Our target is 4-hydroxy-3-methylbut-2-en-1-yl diphosphate synthase from Bacillota.

Here is its sequence: MIEKYHGVNVDSLVYSALEEVKVLEDLDFYDIVISIKSSDVNTMIDVNRKISSLCDYPLHLGVTEAGPLYQALVKSSIGMGSLLKDGIGDTIRVSITGDPVQEVKAGKTILKSLGLRRDGIDLVSCPTCSRTSVNLDEIVNEASDRLDELNLNLKVAIMGCPVNGPGEAKEADYGIACAKGYGFLFKKGITIKKVKQEEIVDSLIEEILKDEKNEN

And here is the starting nanobody, numbered sequentially like the target: DVQLVESGGGLVQPGGSLRLSCAASGFTFSTANMGWFRQAPGKEREFIGAIRGGSGSTYYEVSEKGRFTISRDNSKNTLYLQMNSLRPEDTAVYYCAAIEWSDDYGPKQYWGQGTLVTVSS

Computed backbone of the complex, before any changes:
């Protein structure tokens, strides 16, 4: 694997990488992966676009020195999103200062957001709700934690507002529409029962596990 | 006004077949998710299965797998339930349901009045 770490101009990075590739090819070595990284997001995008147009070797994408969690997520999403959307890049690395677990989670989330990965739970929740309460936040957090433990590929919707729900919730495998003191549990876009507020997460998990026990 | 009218119920012998229809009006049928439920005497209403509006993909509860088929005809605004290999335990009032999603008012679910199916020698 050829790795380059620069904050210099695009052409010099690409030319340097191609010279290294040529040296290996002259030695009859063709098991090559190219990695050209930069701490500058625009440079990272431009370099990988250019090298992709000039050779067919696999590309490893990453933004170096992306920083702590917030900045790293934003920079990496912009850089990798721009390239992956166009079919450029074969492997990725998110770099987050001091948190390698979050690096893996972030990488998976980027791929899922672009439709390039479809494993695990896809939880859809209302991003804003005029009836926001501590209980709604607790329901979403508890559901997220318990669903992640199931190792299943499902789309789950939790709506804190029965009005203005996200359109993606319609396509969910399971869901809850919350109201004052209770929720409506739905499967495959049809409401199947009403549950008490304190039973919402338990009822959701129970229904999912019941269906998983009943294999084809 | 939303209206769901089930038909096709009746008396049938064990092992027999029956096709239920649900005629729909008052909403955009082609985009609505639809489902079938049943309620046996003295029991709670039971979900049978669903069919999505857009994709037309279907889902069935495990107990009904292989015996029941849900389909829809968007040109006739009609939902169907084909029931095969009927058993006395299938005796119930069968209900059609529709759920309409809107960005303005979220999901609304509507019910028919039901059609009775009796499976008996």

All the structures and binding effects we discuss, however reasonable they look, are computed rather than measured.

We begin with N33Q+W101F, which is a far poorer predicted binder than the starting design. Originally, N33 in the nanobody's CDR1 rests against target G189 and I190, and W101 in CDR3 lies across target M159, A169, K170 and F186. Glutamine is longer than asparagine, and phenylalanine offers less surface than tryptophan, so either could spoil the fit. The variant cannot be placed reliably on the target, so its new contacts are unknown.

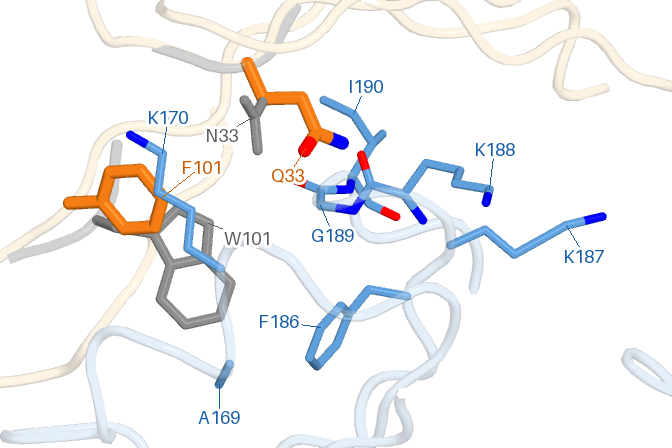
W101F and N33Q are overlaid on the starting pose near target A169, K170, F186 and I190, with old side chains gray, new ones orange and target residues blue. Only one of the repeated predictions is pictured each time, with dashes for its possible hydrogen bonds; the text goes by what most predictions agree on, which may be fewer bonds.

With G35Y+G106S, the predicted effect is strongly negative. G35 in CDR1 just grazes target I190, as G106 in CDR3 does target V163 and N164. Glycine fits tight spaces and permits unusual backbone angles, so light contact need not mean there is room to grow. Without a dependable model of this complex, that remains a guess.

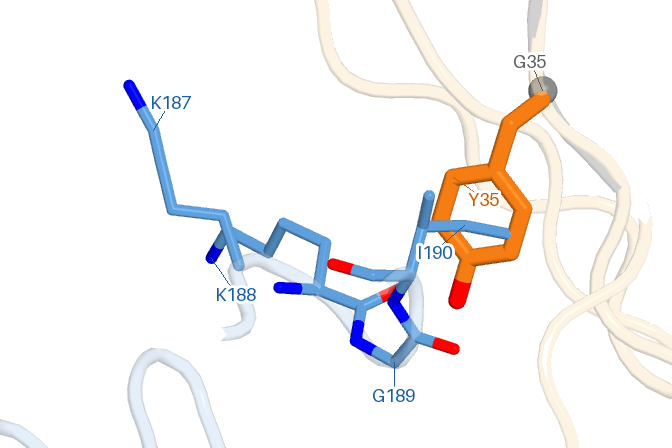
G35Y is superimposed on the starting pose beside target K187 through I190.

Next comes T31V+Y59L, far inferior by the score. In the starting design, the backbone of CDR1's T31 hydrogen-bonds to target K170. Y59 in CDR2 hydrogen-bonds to target K187 and D211 and leans on K187 and K188. Valine could in principle keep a backbone bond, whereas leucine has no substitute for tyrosine's hydroxyl. How the variant actually sits is uncertain.

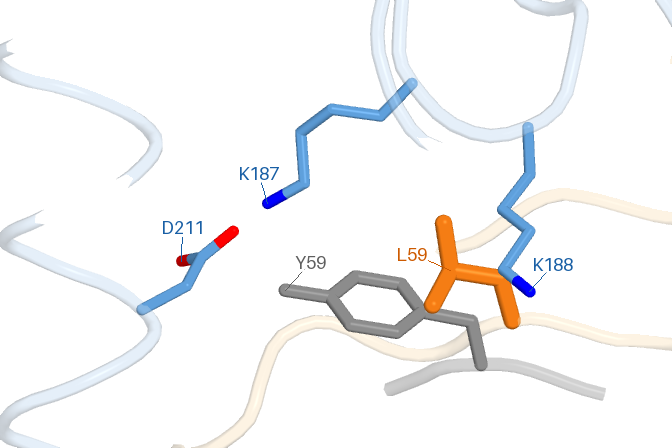
Y59L appears with target K187, K188 and D211.

Y59W+W101E+Q109M is computed to be highly unfavorable, and no convincing binding arrangement emerges. It removes the hydroxyl of binder Y59 and puts a charge where W101 covers target M159 and F186. It also replaces CDR3's Q109, which hydrogen-bonds to the backbone of target T191, with a nonpolar residue. Any of these could be costly.

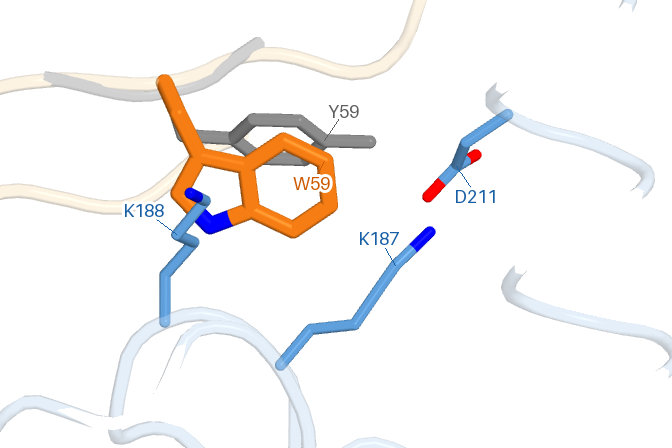
Y59W is laid onto the starting pose next to target K187, K188 and D211.

Now take R52Q+Y59A, both in CDR2. The modelled interface improves, and this variant becomes the current lead. Like the arginine, Q52 hydrogen-bonds to the backbone of target K170, E171 and A172. It gives up a salt bridge with E171, but no longer holds a positive charge beside target K188. Binder A59 still touches target K187 and K188, without the tyrosine's hydrogen bonds.

Around them, binder N33 gains a hydrogen bond to the backbone of target K170, binder S57 gains one to target K188, and binder A50 meets target I190. Framework E61 loses both its salt bridge with target K187 and its proximity to the like-charged D211. Reduced repulsion and the new contacts may outweigh the lost bonds, though we cannot credit either substitution alone.

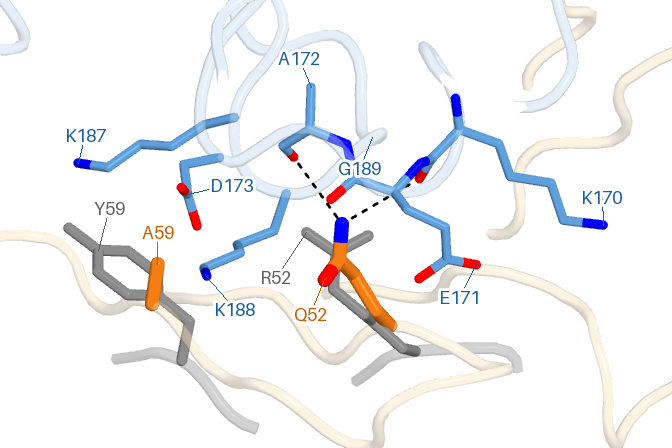
R52Q and Y59A are shown with target K170 through D173 and K187 through G189.

On that background, A50V+W101T gives a much poorer predicted binder, with no trustworthy placement. Valine adds bulk where CDR2's A50 already touches target I190, and threonine is probably too small to span target M159, A169, K170 and F186 as tryptophan does.

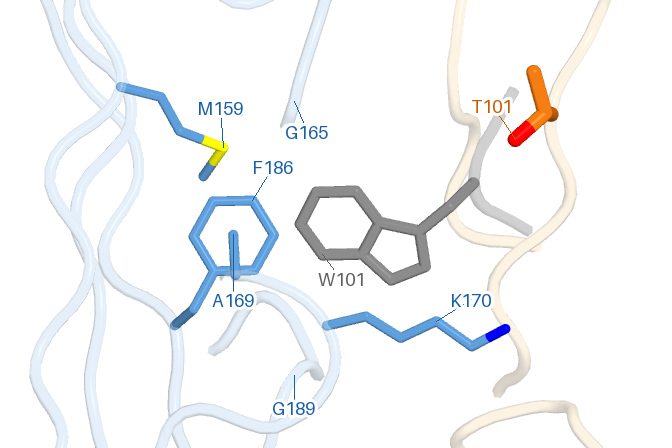
W101T is overlaid on the current lead's pose among target M159, A169, K170 and F186.

Under N33D+Q52R+A59Y, the modelled interface deteriorates sharply. Binder D33 forms a salt bridge with target K170, but loses the asparagine's backbone bond and its packing against target G189 and I190. Binder Y59 recovers its hydrogen bonds. R52 now bonds to the backbone of target K170 and K188, letting go of E171 and A172, and its charge lies close to K170's. A new salt bridge clearly does not guarantee a better prediction.

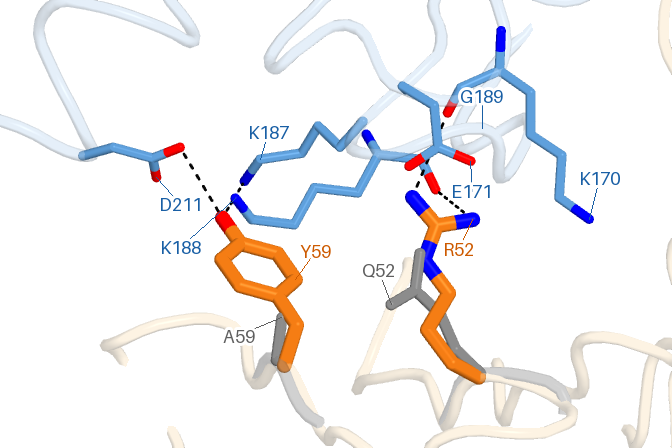
Q52R and A59Y appear near target K170, E171, K187, K188 and D211, with the earlier binder laid onto the new pose.

For N33L+I99S, the predicted effect is large and negative. Leucine cannot reproduce N33's side-chain bond to the backbone of target K170, and serine removes the hydrophobic surface that CDR3's I99 presents to target F186, G189 and I190. The resulting pose is too doubtful to tell us which matters.

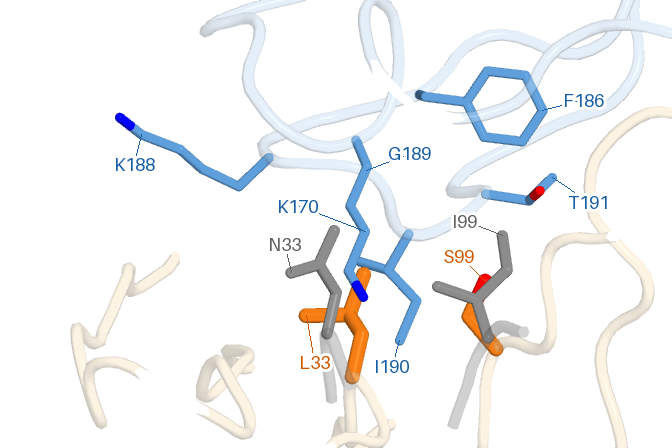
N33L and I99S are seen beside target K170, F186, G189 and I190.

T31E+A59D+W101M is greatly inferior by the score. Acidic residues might seem attractive here, since binder T31 brushes target K170 and binder A59 touches target K187 and K188. But no reliable complex shows salt bridges forming, and flexible methionine may be a poor replacement for the broad, rigid ring of W101.

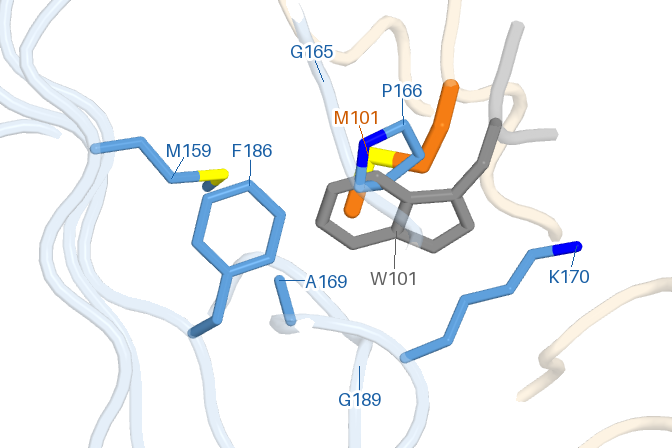
W101M is shown among target M159, A169, K170 and F186.

The combination A50R+I99L+D104S is computed to be very unfavorable, and its position on the target is unresolved. Arginine brings a long, charged chain to alanine's spot against target I190, which could cause crowding. Leucine also reshapes the contact with target F186, G189 and I190, while serine removes a CDR3 charge at the edge of target V163 and N164.

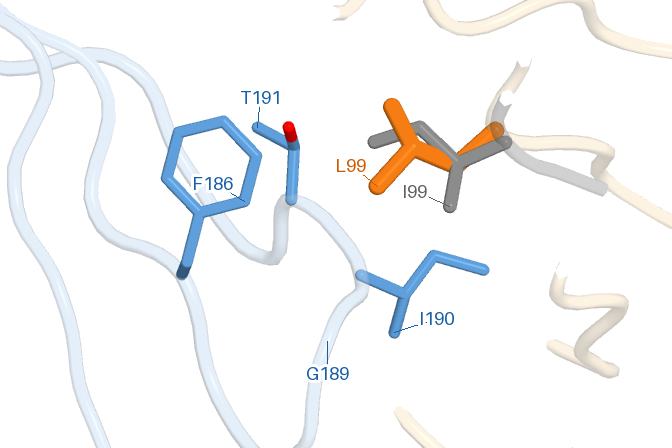
I99L appears with target F186, G189, I190 and T191.

What about A50F+S55R+G106M? It is a far poorer predicted binder, with no pose we can interpret. Phenylalanine may crowd target I190, and methionine may disturb the backbone-to-backbone hydrogen bonding between binder G106 and target P162 and V163. S55 in CDR2 hardly reaches target E171, so its contacts say little.

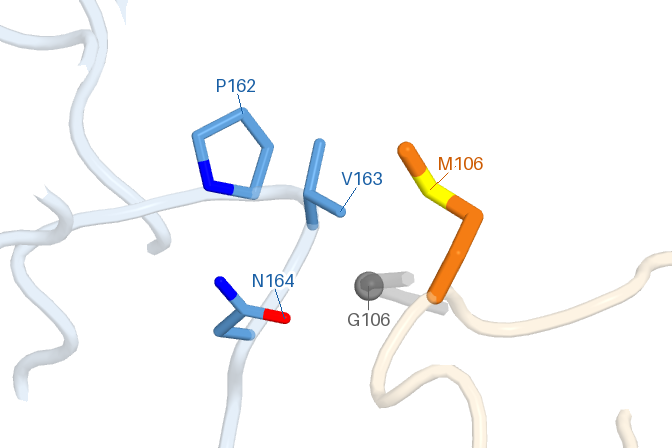
G106M is drawn beside target P162, V163 and N164.

We turn to I99A+Q109N in CDR3. The predicted effect is positive, and both substitutions join the current lead. A99 only skims target G189 and I190, and N109 keeps the hydrogen bond to the backbone of target T191 while shedding glutamine's packing. Binder F37 and A59 also lose contact with target I192 and K187, respectively. However, the backbone of binder P107 gains a hydrogen bond to target T191. Perhaps the shorter side chains let the loop settle against that strand.

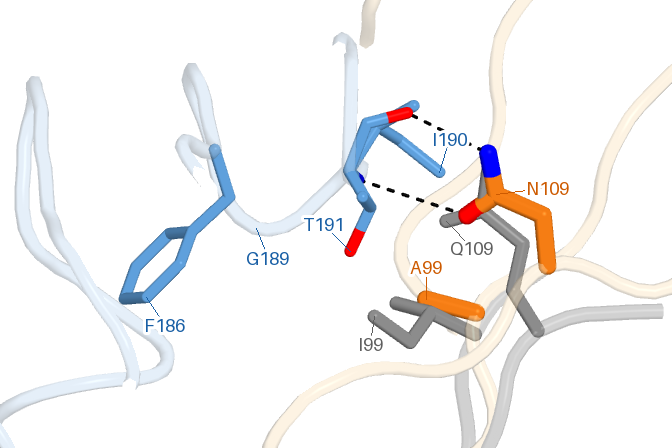
I99A and Q109N are shown with target F186, G189, I190 and T191.

N33I+D103L+G106F is inferior by the score. F106 spreads over target G160 through P162 and A177 through A179, where glycine made little contact. Meanwhile, L103 in CDR3 loosens the contact with target V163, and I33 loses the bond to the backbone of target K170. Binder Q52 also lets go of target E171 and A172. The extra packing apparently fails to repay the lost hydrogen bonds.

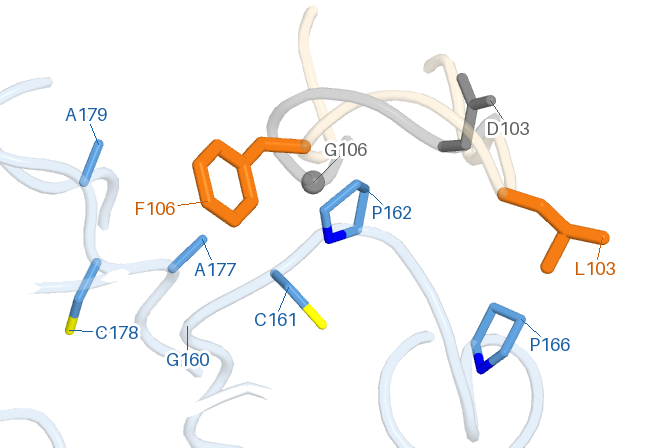
G106F and D103L appear near target G160 through P162, P166 and A177 through A179.

With Q52R+A59Y+D103Y, the modelled interface deteriorates badly. R52 regains its salt bridge with target E171, Y59 bonds to target K187 and D211, and Y103 lies against target V163 and N164. Yet the arginine again sits near positively charged target K188, and binder N33 loses its hold on target K170, G189 and I190. The cost may therefore lie partly at a residue that is not substituted at all.

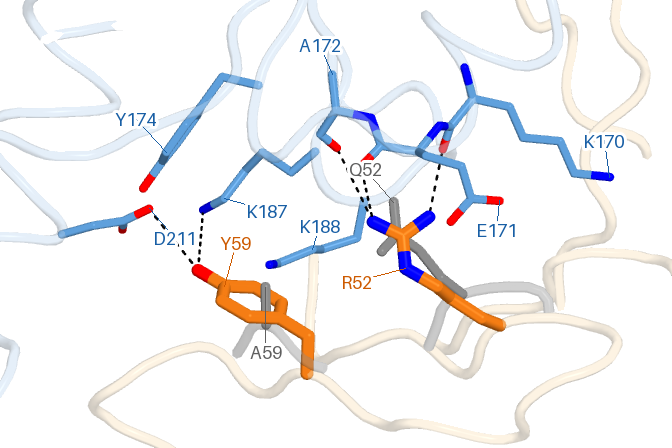
Q52R and A59Y are drawn with target K170, E171, A172, K187, K188 and D211.

G35N+Y105E is computed to be strongly unfavorable. It adds a side chain near target I190 and replaces a CDR3 ring resting on target P162 and A179 with a carboxylate. Crowding or a misplaced charge could be responsible, but there is no credible complex to check.

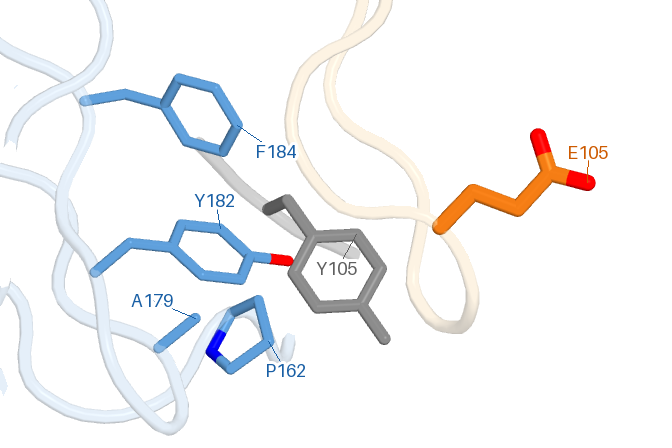
Y105E is superimposed on the current lead's pose near target P162, A179, Y182 and F184.

N33F+P107T makes a much poorer predicted binder, of uncertain orientation. Phenylalanine lacks the amide that links binder N33 to the backbone of target K170. P107 in CDR3 touches target F186 and hydrogen-bonds through its backbone to T191, and threonine may not hold the loop in the same shape.

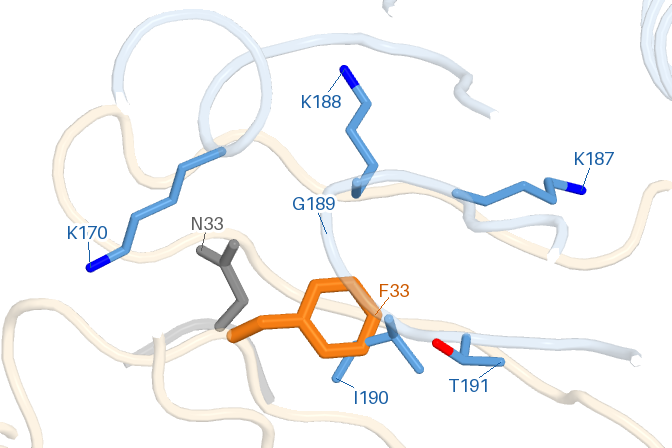
N33F is overlaid on the current lead's pose beside target K170 and K187 through T191.

For Q52R+D103G+N109S, the predicted effect is heavily negative. R52 keeps the backbone bonds and pairs with target E171, but again approaches target K188, while binder N33 switches its bond from the backbone of target K170 to that of K188. G103 gives up contact with target V163. Both S109 and binder P107 lose their hydrogen bonds to target T191, so the damage seems to be spread over several sites.

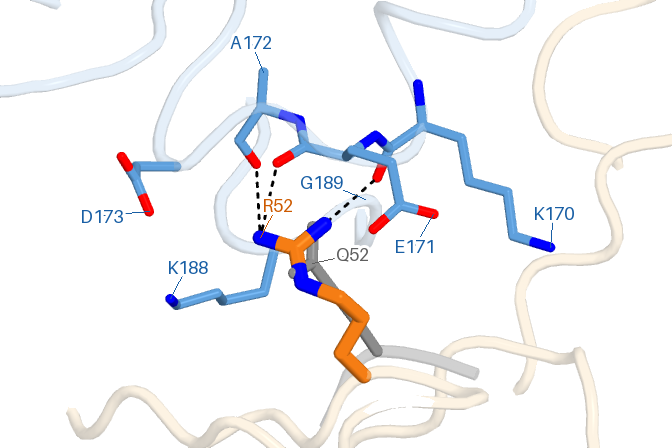
Q52R is shown with target K170 through D173, K188 and G189.

Now consider A98G+D103K+Y105N, all in CDR3. This variant is superior by the score and becomes the current lead. G98, like the alanine, scarcely meets target I190. K103 trades packing on target V163 for a glancing contact with N164, and N105 only brushes target P162 and V163, whereas tyrosine rested on P162 and A179. In the framework, F37 regains target I192 and V62 loses target K210. These contacts do not readily explain the gain.

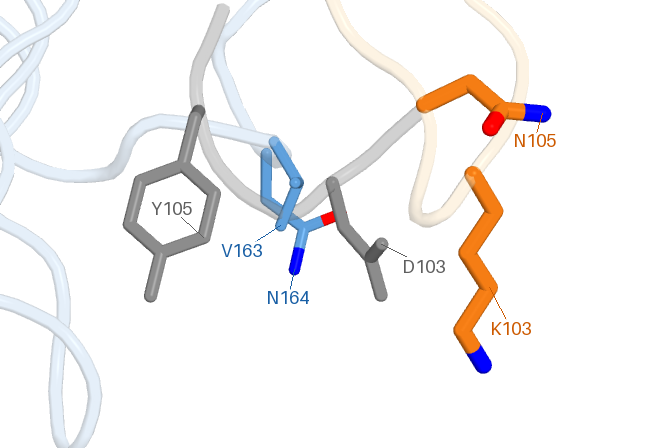
Y105N and D103K appear beside target V163 and N164, with the earlier binder laid onto the new pose.

That variant is the best overall, carrying R52Q+Y59A+A98G+I99A+D103K+Y105N+Q109N. It is a far better predicted binder than the start, although its interface is modelled with only moderate confidence.

Here is its sequence: DVQLVESGGGLVQPGGSLRLSCAASGFTFSTANMGWFRQAPGKEREFIGAIQGGSGSTAYEVSEKGRFTISRDNSKNTLYLQMNSLRPEDTAVYYCAGAEWSKDNGPKNYWGQGTLVTVSS

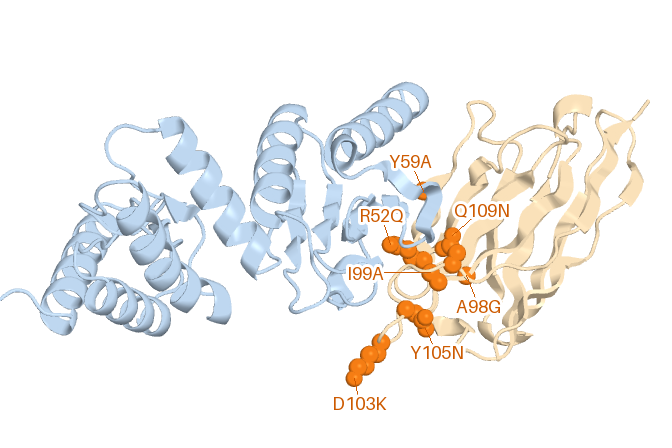
The whole final complex shows the target in pale blue and the binder in pale orange, with side chains that differ from the start as orange spheres.

So what does this target want? The predictions favor neutral amides that hydrogen-bond to its backbone: binder N33 to target K170 and K188, binder Q52 to target K170 through A172, and binder N109 to target T191. They also favor keeping the large ring of W101 over target M159, A169, K170 and F186, with framework F37 and F47 covering the area around target I190 and I192. Binder G106 and P107 supply backbone bonds to target V163 and T191. In the final model, binder E61, K65 and D104 add salt bridges to target K210, E215 and R131, respectively.

Elsewhere on the binder, the predictions lean toward small residues at 35, 50, 59, 98 and 99. They argue against adding bulk beside target I190, restoring arginine at binder position 52 near the target's lysines, or replacing binder N33 or W101. Every variant combines substitutions, so these preferences are inferences. Taken together, they favor preserving the hydrogen bonds to the target's backbone over adding larger side chains for extra contact.